Researcher: The surface our nanobody covers is a mostly helical patch, mixing hydrophobic and charged side chains, on an Smr domain-containing protein from a Planctomycetota bacterium.

The target is: MDEQRDPSQAGRKIDLHGLRPEQALRRLFGALQTARVRGWTEVVVITGRGWGNDTGVAVLRGVVEAWLREEQARLVGVKSFSRQSHGGALDVCLRGRGEAERT

The starting binder is: QVQLVEYGGGSVQAGGYLRLSCVASGSTSNIISMGWYRQAPGKERELVASIFFGVYTIYADSVKGRFTISRDNAKNTVYLQMNSLKPEDTAVYYCAASLLIGRLGTYWGQGTQVTVSS

Predicted starting complex, target first:
Amino acid sequence: MDEQRDPSQAGRKIDLHGLRPEQALRRLFGALQTARVRGWTEVVVITGRGWGNDTGVAVLRGVVEAWLREEQARLVGVKSFSRQSHGGALDVCLRGRGEAERT
Amino acid sequence: QVQLVEYGGGSVQAGGYLRLSCVASGSTSNIISMGWYRQAPGKERELVASIFFGVYTIYADSVKGRFTISRDNAKNTVYLQMNSLKPEDTAVYYCAASLLIGRLGTYWGQGTQVTVSS
């Protein structure tokens, strides 16, 4: 079951679901710093989907998206992001190690 | 509600140094980051340095190696040590704090002028 160890897949998910927004942003920032050091160009950020009146899940996704638009996120390497079609995760594009902001 | 007050701006000659401080008061327990932005005449405001959760720092490329951000968590105060100042560092410097109270929001200080003459 573990024969297919693709480094590009093994560390490219950042799972924030179920976390309080403060905990999620702390984990997100740390994981993006790691991704920059490792030179990854994309990660998947998992926020989860809310059901019915679950405002906590909707708040988490909103907070993560708002932070990804901040200049702080750009300086740690975020180029862009988009929602996956099911709404429970974001595809985040990164500049990678050694790339200037012109990419 | 958070109030931010900047201190330490002024005029110096190129090659000099200044230390800015920003004191946060009010409901400060929800602050997740504090940092400094600057705006020169005719330019957009830009992030200079930020400290996230009191420990993770980021810097604009133009100031790396010259500026250092630090935070005294006991006093809710963030500092910007600015060394090897250049005329292009001339700007109004704003303290900013990001808070998480249900949603992410940003509070701004009134700004302090830094002028670097050649």
């Amino acid at each position: 079951m573990d024969e297919q160890r693709d480094p590009s897949q093994a560390g490219r998910k950042i799972d924030l679901h179920g976390l309080r927004p403060e905990q999620a942003l702390r984990r997100l920032f740390g994981a993006l710093q790691t991704a920059r050091v490792r030179g990854w160009t994309e990660v998947v950020v998992i926020t989860g989907r809310g059901w019915g009146n679950d405002t906590g899940v909707a708040v988490l996704r909103g907070v993560v998206e708002a932070w990804l638009r901040e200049e702080q996120a750009r300086l740690v390497g975020v180029k862009s992001f988009s929602r996956q079609s099911h709404g429970g995760a974001l595809d985040v594009c990164l500049r990678g190690r050694g790339e200037a902001e012109r990419t | 509600q958070v109030q931010l007050v900047e201190y330490g701006g002024g005029s110096v000659q190129a090659g000099g140094y200044l230390r800015l401080s920003c004191v946060a008061s009010g409901s400060t327990s929800n602050i997740i980051s504090m940092g400094w932005y600057r705006q020169a005449p005719g330019k957009e405001r830009e992030l200079v340095a930020s400290i996230f959760f009191g420990v993770y720092t980021i810097y604009a490329d133009s100031v790396k190696g010259r500026f250092t951000i630090s935070r005294d968590n006991a006093k809710n105060t963030v500092y910007l040590q600015m060394n090897s100042l250049k005329p292009e560092d001339t700007a109004v410097y704003y303290c900013a704090a990001s808070l998480l109270i249900g949603r992410l929001g940003t509070y701004w200080g009134q700004g302090t002028q830094v002028t670097v003459s050649s």

Modeller: Every structure and binding outcome here is a computer prediction, not a measurement. Each mutant builds on the best binder so far, the working design.

Researcher: Binder Gly54, in CDR2, has no stable target contact. Is Gly54→Leu a gain-of-affinity mutation?

Modeller: No, predicted affinity is about the same. Leucine finds no lasting partner either, so glycine stays.

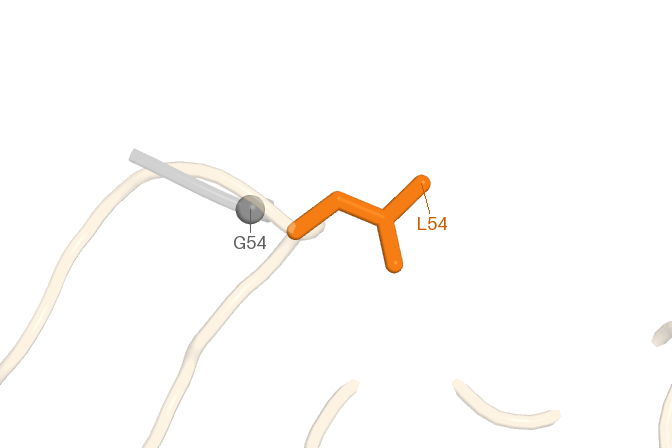
Gly54→Leu, old residue gray and new orange, with no target residue (otherwise blue) near enough to draw. Here and below, any dashes link polar atoms that lie close in one sampled model; the text goes by what most predictions agree on, which may be fewer bonds.

Researcher: Neighbouring Phe53 rests against target Glu22, Leu25 and Arg26. Should Phe53→Tyr go into affinity maturation?

Modeller: No, it seems to undermine predicted binding. The mutant cannot be placed reliably; perhaps the added hydroxyl is costly to bury.

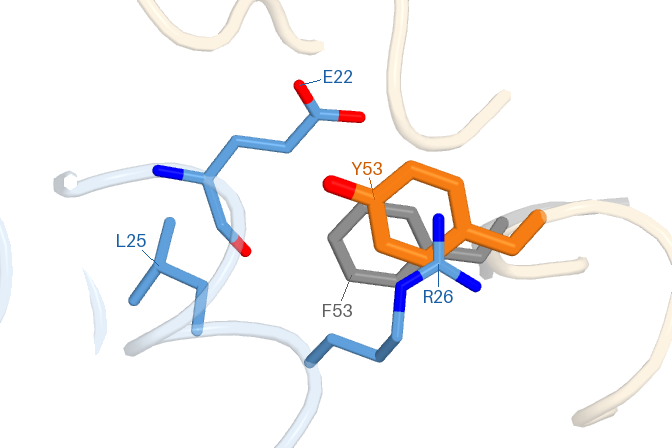
Phe53→Tyr overlaid on the earlier pose, with target Glu22, Leu25 and Arg26.

Researcher: Could Phe53→Asp give a tighter hold on those same residues?

Modeller: No, a looser hold is predicted, with no dependable pose. Aspartate probably sacrifices hydrophobic contact while bringing negative charge near target Glu22.

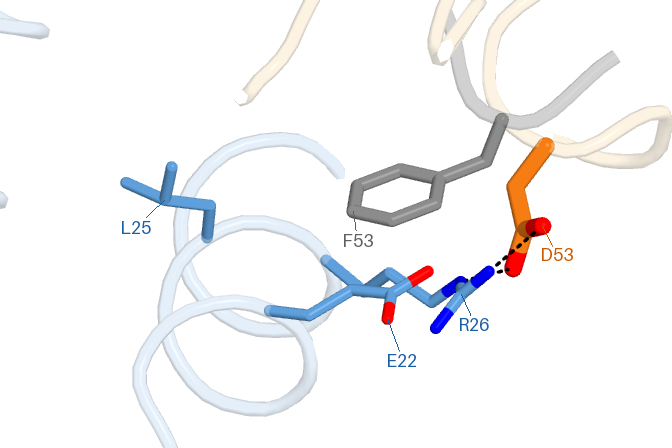
Phe53→Asp beside target Glu22, Leu25 and Arg26.

Researcher: Binder Phe52 contacts target Leu25, Phe29 and Trp67. In CDR3, Leu100 meets target Pro21, Glu22 and Val63, while Gly102 grazes target Val59 and Val63. What does Phe52→Leu/Leu100→Trp/Gly102→Leu do to the complex's strength?

Modeller: It is predicted to weaken it. The new contacts are uncertain; extra CDR3 bulk may fit poorly, but no single mutation can be blamed.

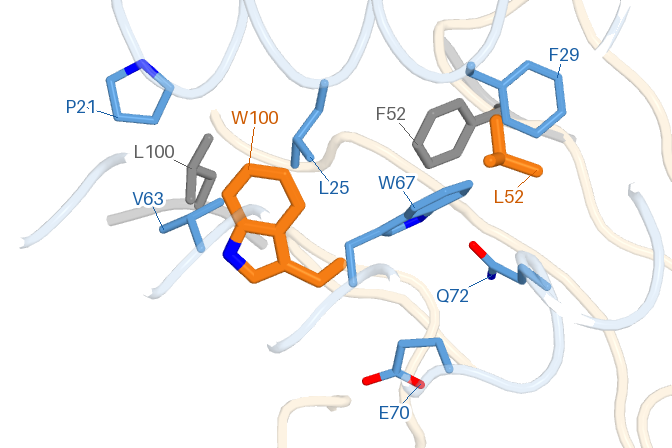
Phe52→Leu/Leu100→Trp overlaid on the earlier pose, near target Pro21, Phe29, Val63 and Trp67.

Researcher: Binder Ser50 hydrogen-bonds to target Gln72, which CDR3's Ser98 brushes. Which binds more tightly, Ser50→Asn/Ser98→Thr/Leu100→Ser or the working design?

Modeller: The working design, by prediction. The mutant has no clear placement, possibly because serine cannot replace Leu100's hydrophobic packing, or because Ser50's bond is disturbed.

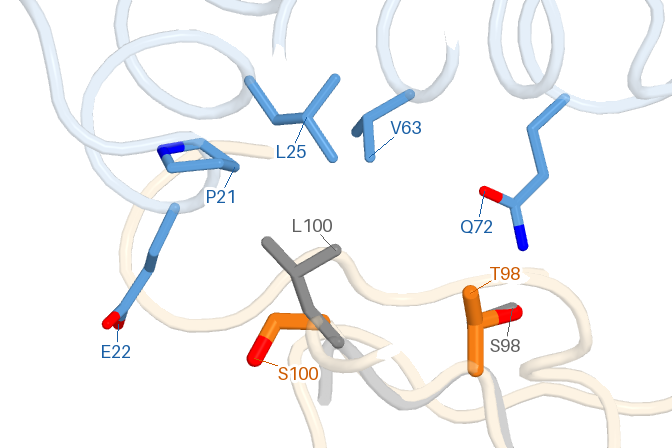
Ser98→Thr/Leu100→Ser overlaid on the earlier pose, near target Pro21, Val63 and Gln72.

Researcher: Binder Arg103, like Gly102, only skims target Val63. Does Phe53→Ile/Gly102→Phe/Arg103→Pro gain affinity?

Modeller: No, computed affinity falls, and the pose is uncertain. Losing Phe53's ring or restricting the CDR3 backbone could each contribute.

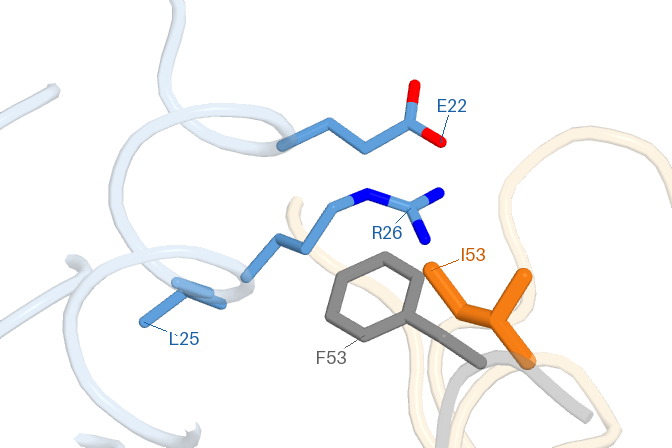
Phe53→Ile overlaid on the earlier pose, with target Glu22, Leu25 and Arg26.

Researcher: CDR2's Tyr56 lies against target Phe29, while CDR3's Ser98 and Thr106 hardly reach target Gln72 and Glu70, respectively. Should Tyr56→Phe/Ser98→Leu/Thr106→Arg go into maturation?

Modeller: Yes, it seems to boost predicted binding greatly, and becomes the working design. Phe56 contacts target Arg26 and Phe29, Leu98 packs against target Glu70, and Arg106 forms a salt bridge with that glutamate. Charge pairing and broader packing plausibly help, though their shares cannot be separated.

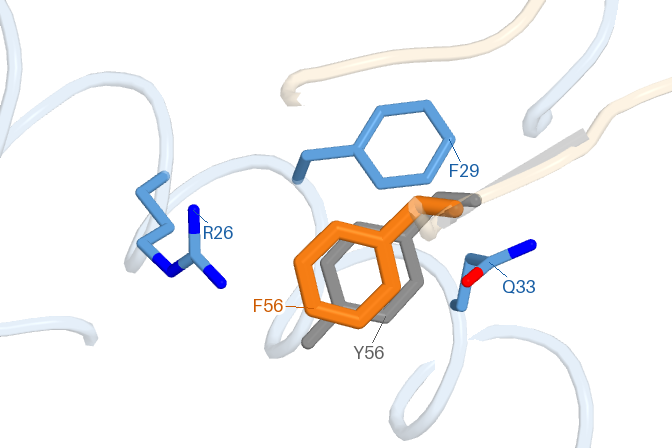
Tyr56→Phe with target Arg26, Phe29 and Gln33.

Researcher: CDR3's Leu104 sits on target Ala66 and Trp67. Could Leu104→Phe tighten the hold?

Modeller: No, the modelled hold loosens. The ring keeps both partners and adds target Leu25 and Glu70, and binder Tyr37 gains a hydrogen bond to target Gln72. However, binder Leu98 loses its Glu70 contact, suggesting that the ring crowds its neighbours.

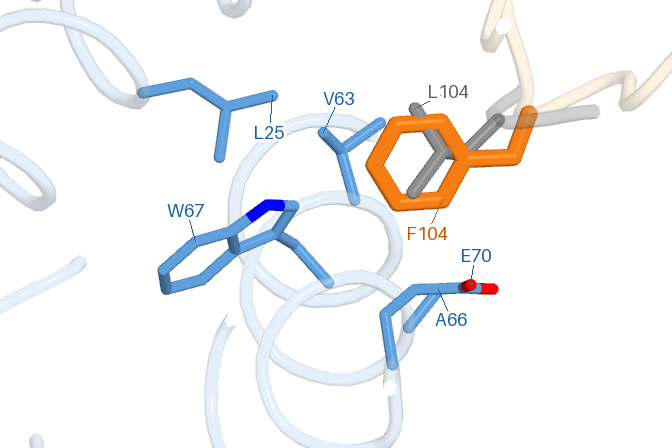
Leu104→Phe among target Leu25, Ala66, Trp67 and Glu70.

Researcher: What does Leu104→Tyr, at that same spot, do to the complex's strength?

Modeller: It weakens it sharply in the prediction. Tyrosine contacts target Ala66 and hydrogen-bonds to target Glu70, but leaves Trp67. A polar bond probably compensates poorly for leucine's hydrophobic fit.

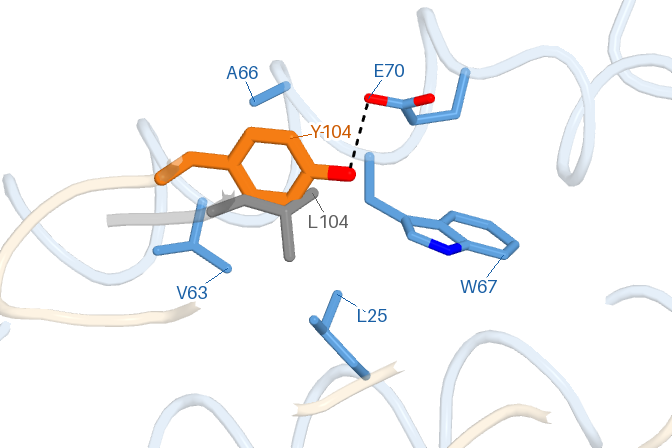
Leu104→Tyr among target Ala66, Trp67 and Glu70.

Researcher: CDR2's Val55 only grazes target Arg26. Which binds more tightly, Val55→Gly or the working design?

Modeller: The working design, by a wide predicted margin. Glycine makes no stable contact, and binder Phe53 loses target Glu22 and Leu25. Valine may support the loop shape that positions that ring.

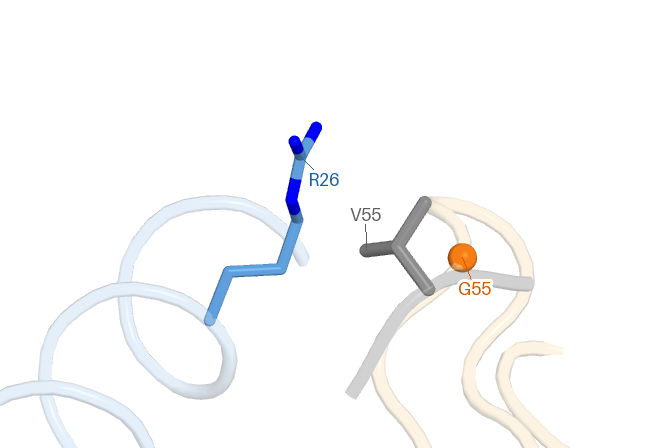
Val55→Gly near target Arg26.

Researcher: CDR2's Phe52 now touches target Phe29 and Trp67. Is Phe52→Asn a gain-of-affinity mutation?

Modeller: Yes, predicted affinity improves, and it joins the working design. Asn52 keeps only Phe29, and binder Ile58 loses target Val76, but binder Ile32 and Phe53 gain target Glu22 and Phe29, respectively. The smaller residue may let its neighbours settle closer.

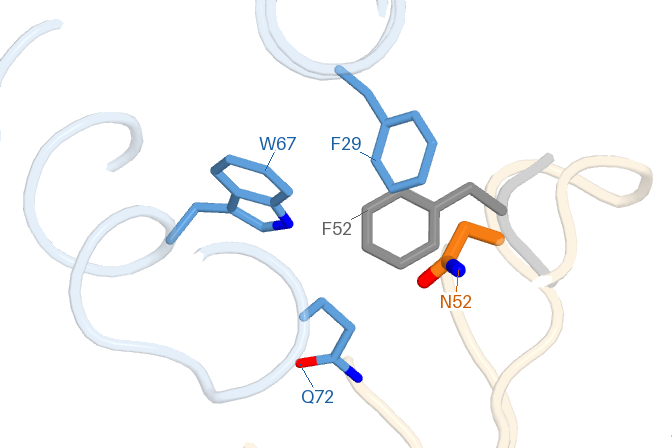
Phe52→Asn with target Phe29, Trp67 and Gln72.

Researcher: Binder Ser50 now just brushes target Gln72. Phe53 covers target Leu25, Arg26 and Phe29, with a backbone hydrogen bond to Arg26, and Leu100 retains its original partners. Does Ser50→Thr/Phe53→Ile/Leu100→Phe belong in maturation?

Modeller: No, predicted binding suffers badly. Thr50 packs against target Gln72, Ile53 keeps only Arg26 packing, and Phe100 trades target Glu22 for Val59. Gains elsewhere, at target Leu25, Gly30 and Gln33, apparently cannot offset the altered fit.

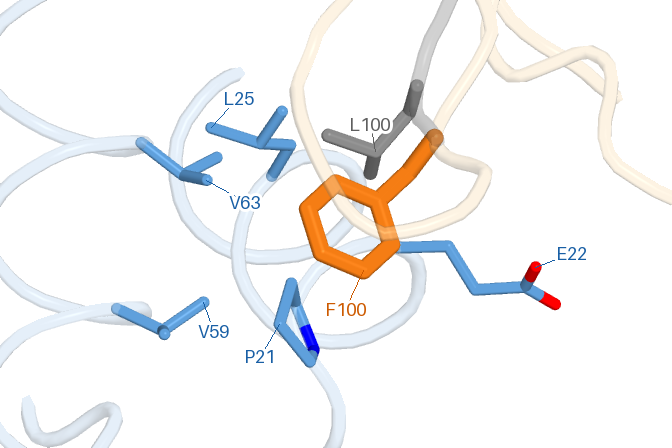
Leu100→Phe with target Pro21, Glu22, Val59 and Val63.

Researcher: CDR2's Ile58 contacts target Phe29, Gln72 and Leu75; CDR3's Gly105 has no regular partner. Could Ile58→Ala/Gly105→Lys give a tighter hold?

Modeller: Yes, a tighter hold is predicted, so both enter the working design. Ala58 keeps only target Leu75, and Lys105 touches nothing consistently. The contacts do not explain this gain.

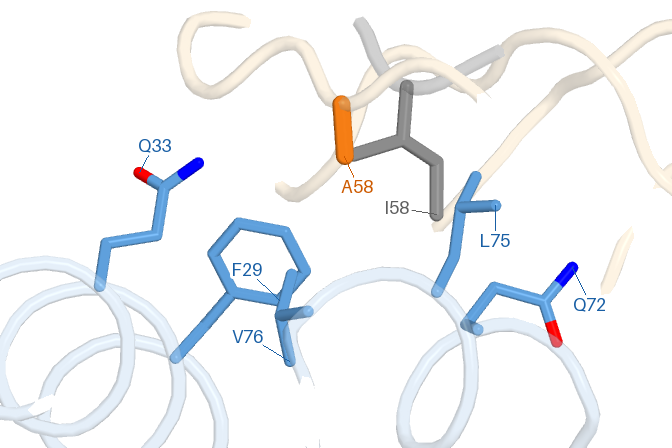
Ile58→Ala with target Phe29, Gln72 and Leu75.

Researcher: In CDR1, neither Asn30 nor Met34 steadily touches the target. What does Asn30→Ser/Met34→Glu do to the complex's strength?

Modeller: Nothing notable is predicted, so neither is kept. Both new residues remain off the interface, although binder Ser33 and Arg106 gain hydrogen bonds to target Gln72.

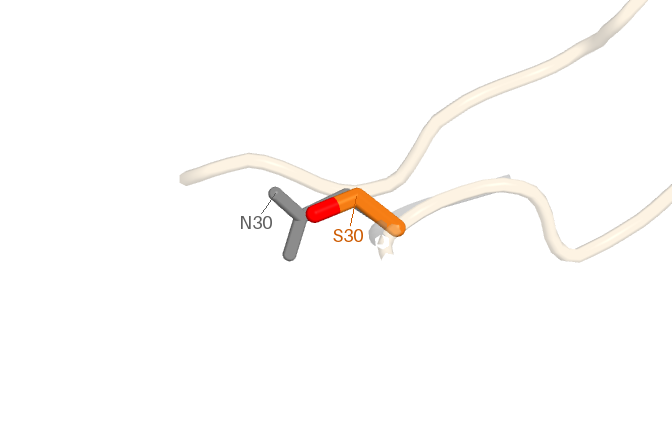
Asn30→Ser, with no target residue close enough to draw.

Researcher: CDR1's Ser33 skims target Gln72, and binder Arg106 pairs with target Glu70. Which binds more tightly, Ser33→Val/Arg106→Pro or the working design?

Modeller: The working design is predicted to, by far. Val33 packs against Gln72, but Pro106 loses the salt bridge and binder Ala58 leaves target Leu75. The missing charge pair is a likely cause, though proline's rigidity or the valine could contribute.

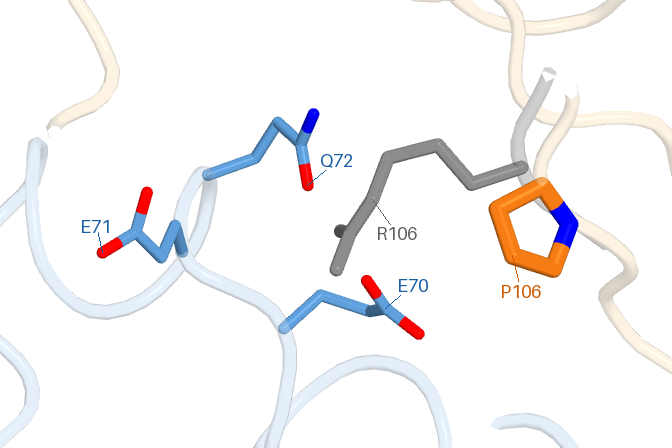
Arg106→Pro near target Glu70, Glu71 and Gln72.

Researcher: Does Asn30→Ser/Met34→Glu/Gly54→Leu, combining binder positions without stable contacts, gain affinity?

Modeller: No, computed affinity is essentially unchanged, and the working design stands. Ser30 and Glu34 stay unengaged, while Leu54 reaches target Arg26 and Phe29. Elsewhere, contacts form with target Gln33, Arg36 and Glu71 as others with Glu22, Arg26 and Glu71 disappear, perhaps cancelling out.

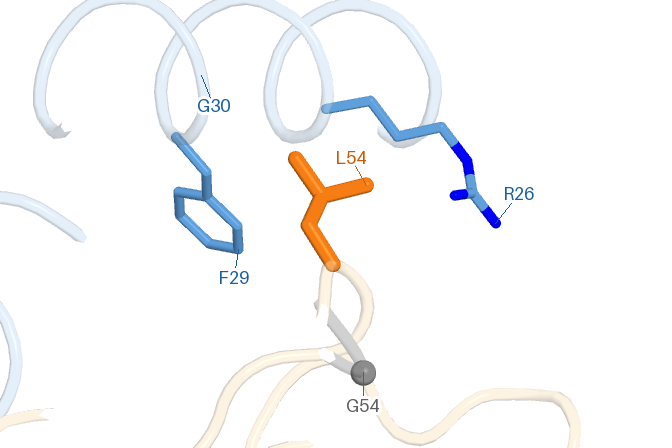
Gly54→Leu, the old binder overlaid on the new pose, with target Arg26, Phe29 and Gly30.

Researcher: Binder Ser50 lightly touches target Gln72 and Leu75, and Phe53 still covers target Leu25, Arg26 and Phe29. Should Ser50→Glu/Phe53→Trp go into maturation?

Modeller: No, it seems to undermine modelled binding severely. Glu50 meets Gln72 and Trp53 keeps the packing partners, but the backbone bond to target Arg26 goes, along with contacts to target Glu22, Glu71 and Glu101. A larger ring or a partly buried charge may shift the binder.

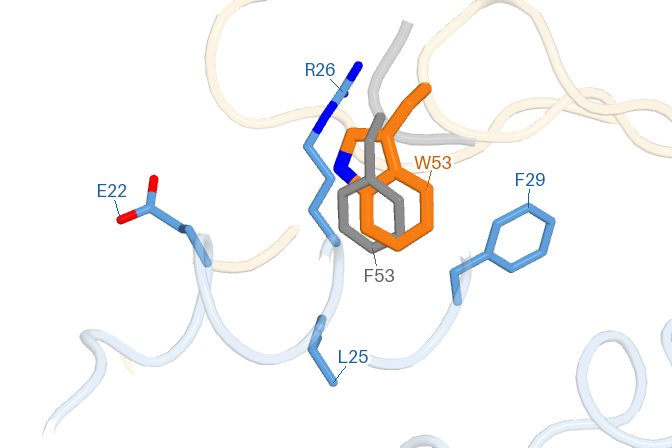
Phe53→Trp with target Glu22, Leu25, Arg26 and Phe29.

Researcher: Binder Leu100 rests on target Pro21, Glu22 and Val63, and Leu104 on target Ala66 and Trp67. Could Leu100→Trp/Leu104→Gln tighten the hold?

Modeller: No, a much looser hold is expected. Gln104 keeps its partners, but Trp100 and binder Ile32 lose target Glu22, and Phe53 loses its backbone bond. Tryptophan may be too bulky here, and glutamine too polar.

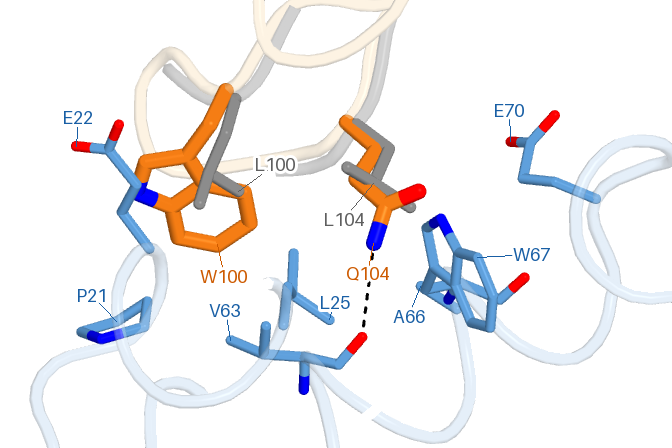
Leu100→Trp/Leu104→Gln with target Pro21, Val63, Ala66 and Trp67.

Researcher: Binder Asn30 and Gly54 still lack stable partners. What does Asn30→Ser/Gly54→Leu do to the complex's strength?

Modeller: Nothing notable in the prediction, probably because neither replacement engages the target. The working design stays.

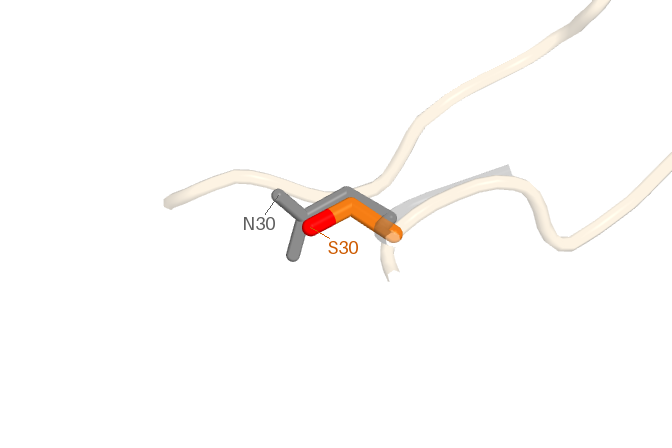
Asn30→Ser, with no target residue within drawing range.

Researcher: Which design is best overall, and what does this target want?

Modeller: The best carries Phe52→Asn/Tyr56→Phe/Ile58→Ala/Ser98→Leu/Gly105→Lys/Thr106→Arg. It has a confidently modelled interface and is predicted to bind far better than the start.

Its sequence is: QVQLVEYGGGSVQAGGYLRLSCVASGSTSNIISMGWYRQAPGKERELVASINFGVFTAYADSVKGRFTISRDNAKNTVYLQMNSLKPEDTAVYYCAALLLIGRLKRYWGQGTQVTVSS

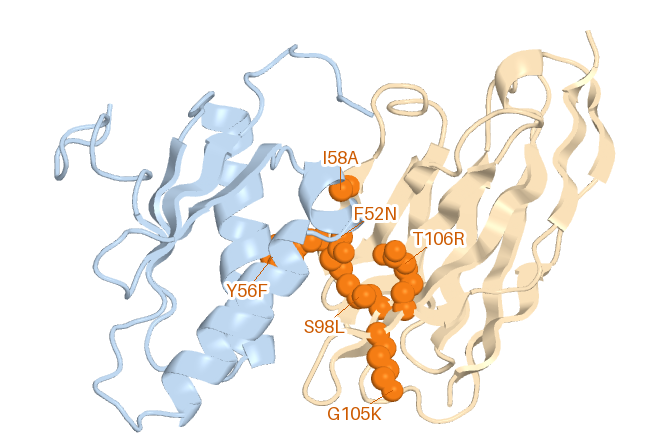
The final complex, target pale blue and binder pale orange, with changed side chains as orange spheres.

Modeller: The predictions favor phenylalanines at binder positions 53 and 56, around target Arg26 and Phe29, and leucines at 100 and 104, against target Pro21, Val63, Ala66 and Trp67. Target Glu70 appears to suit binder Leu98 and a positive Arg106, although these arrive together with Phe56. Framework Tyr37 and Leu47 add packing around target Glu71.

In CDR2, the predictions prefer asparagine to phenylalanine at 52 and valine to glycine at 55; alanine at 58 is supported only alongside Lys105. They argue against tyrosine or aspartate at 53, the aromatic replacements tried at 104, and combinations that remove Phe53, Leu100 or Arg106. Added contacts alone do not ensure better predicted binding, especially when they disturb existing packing.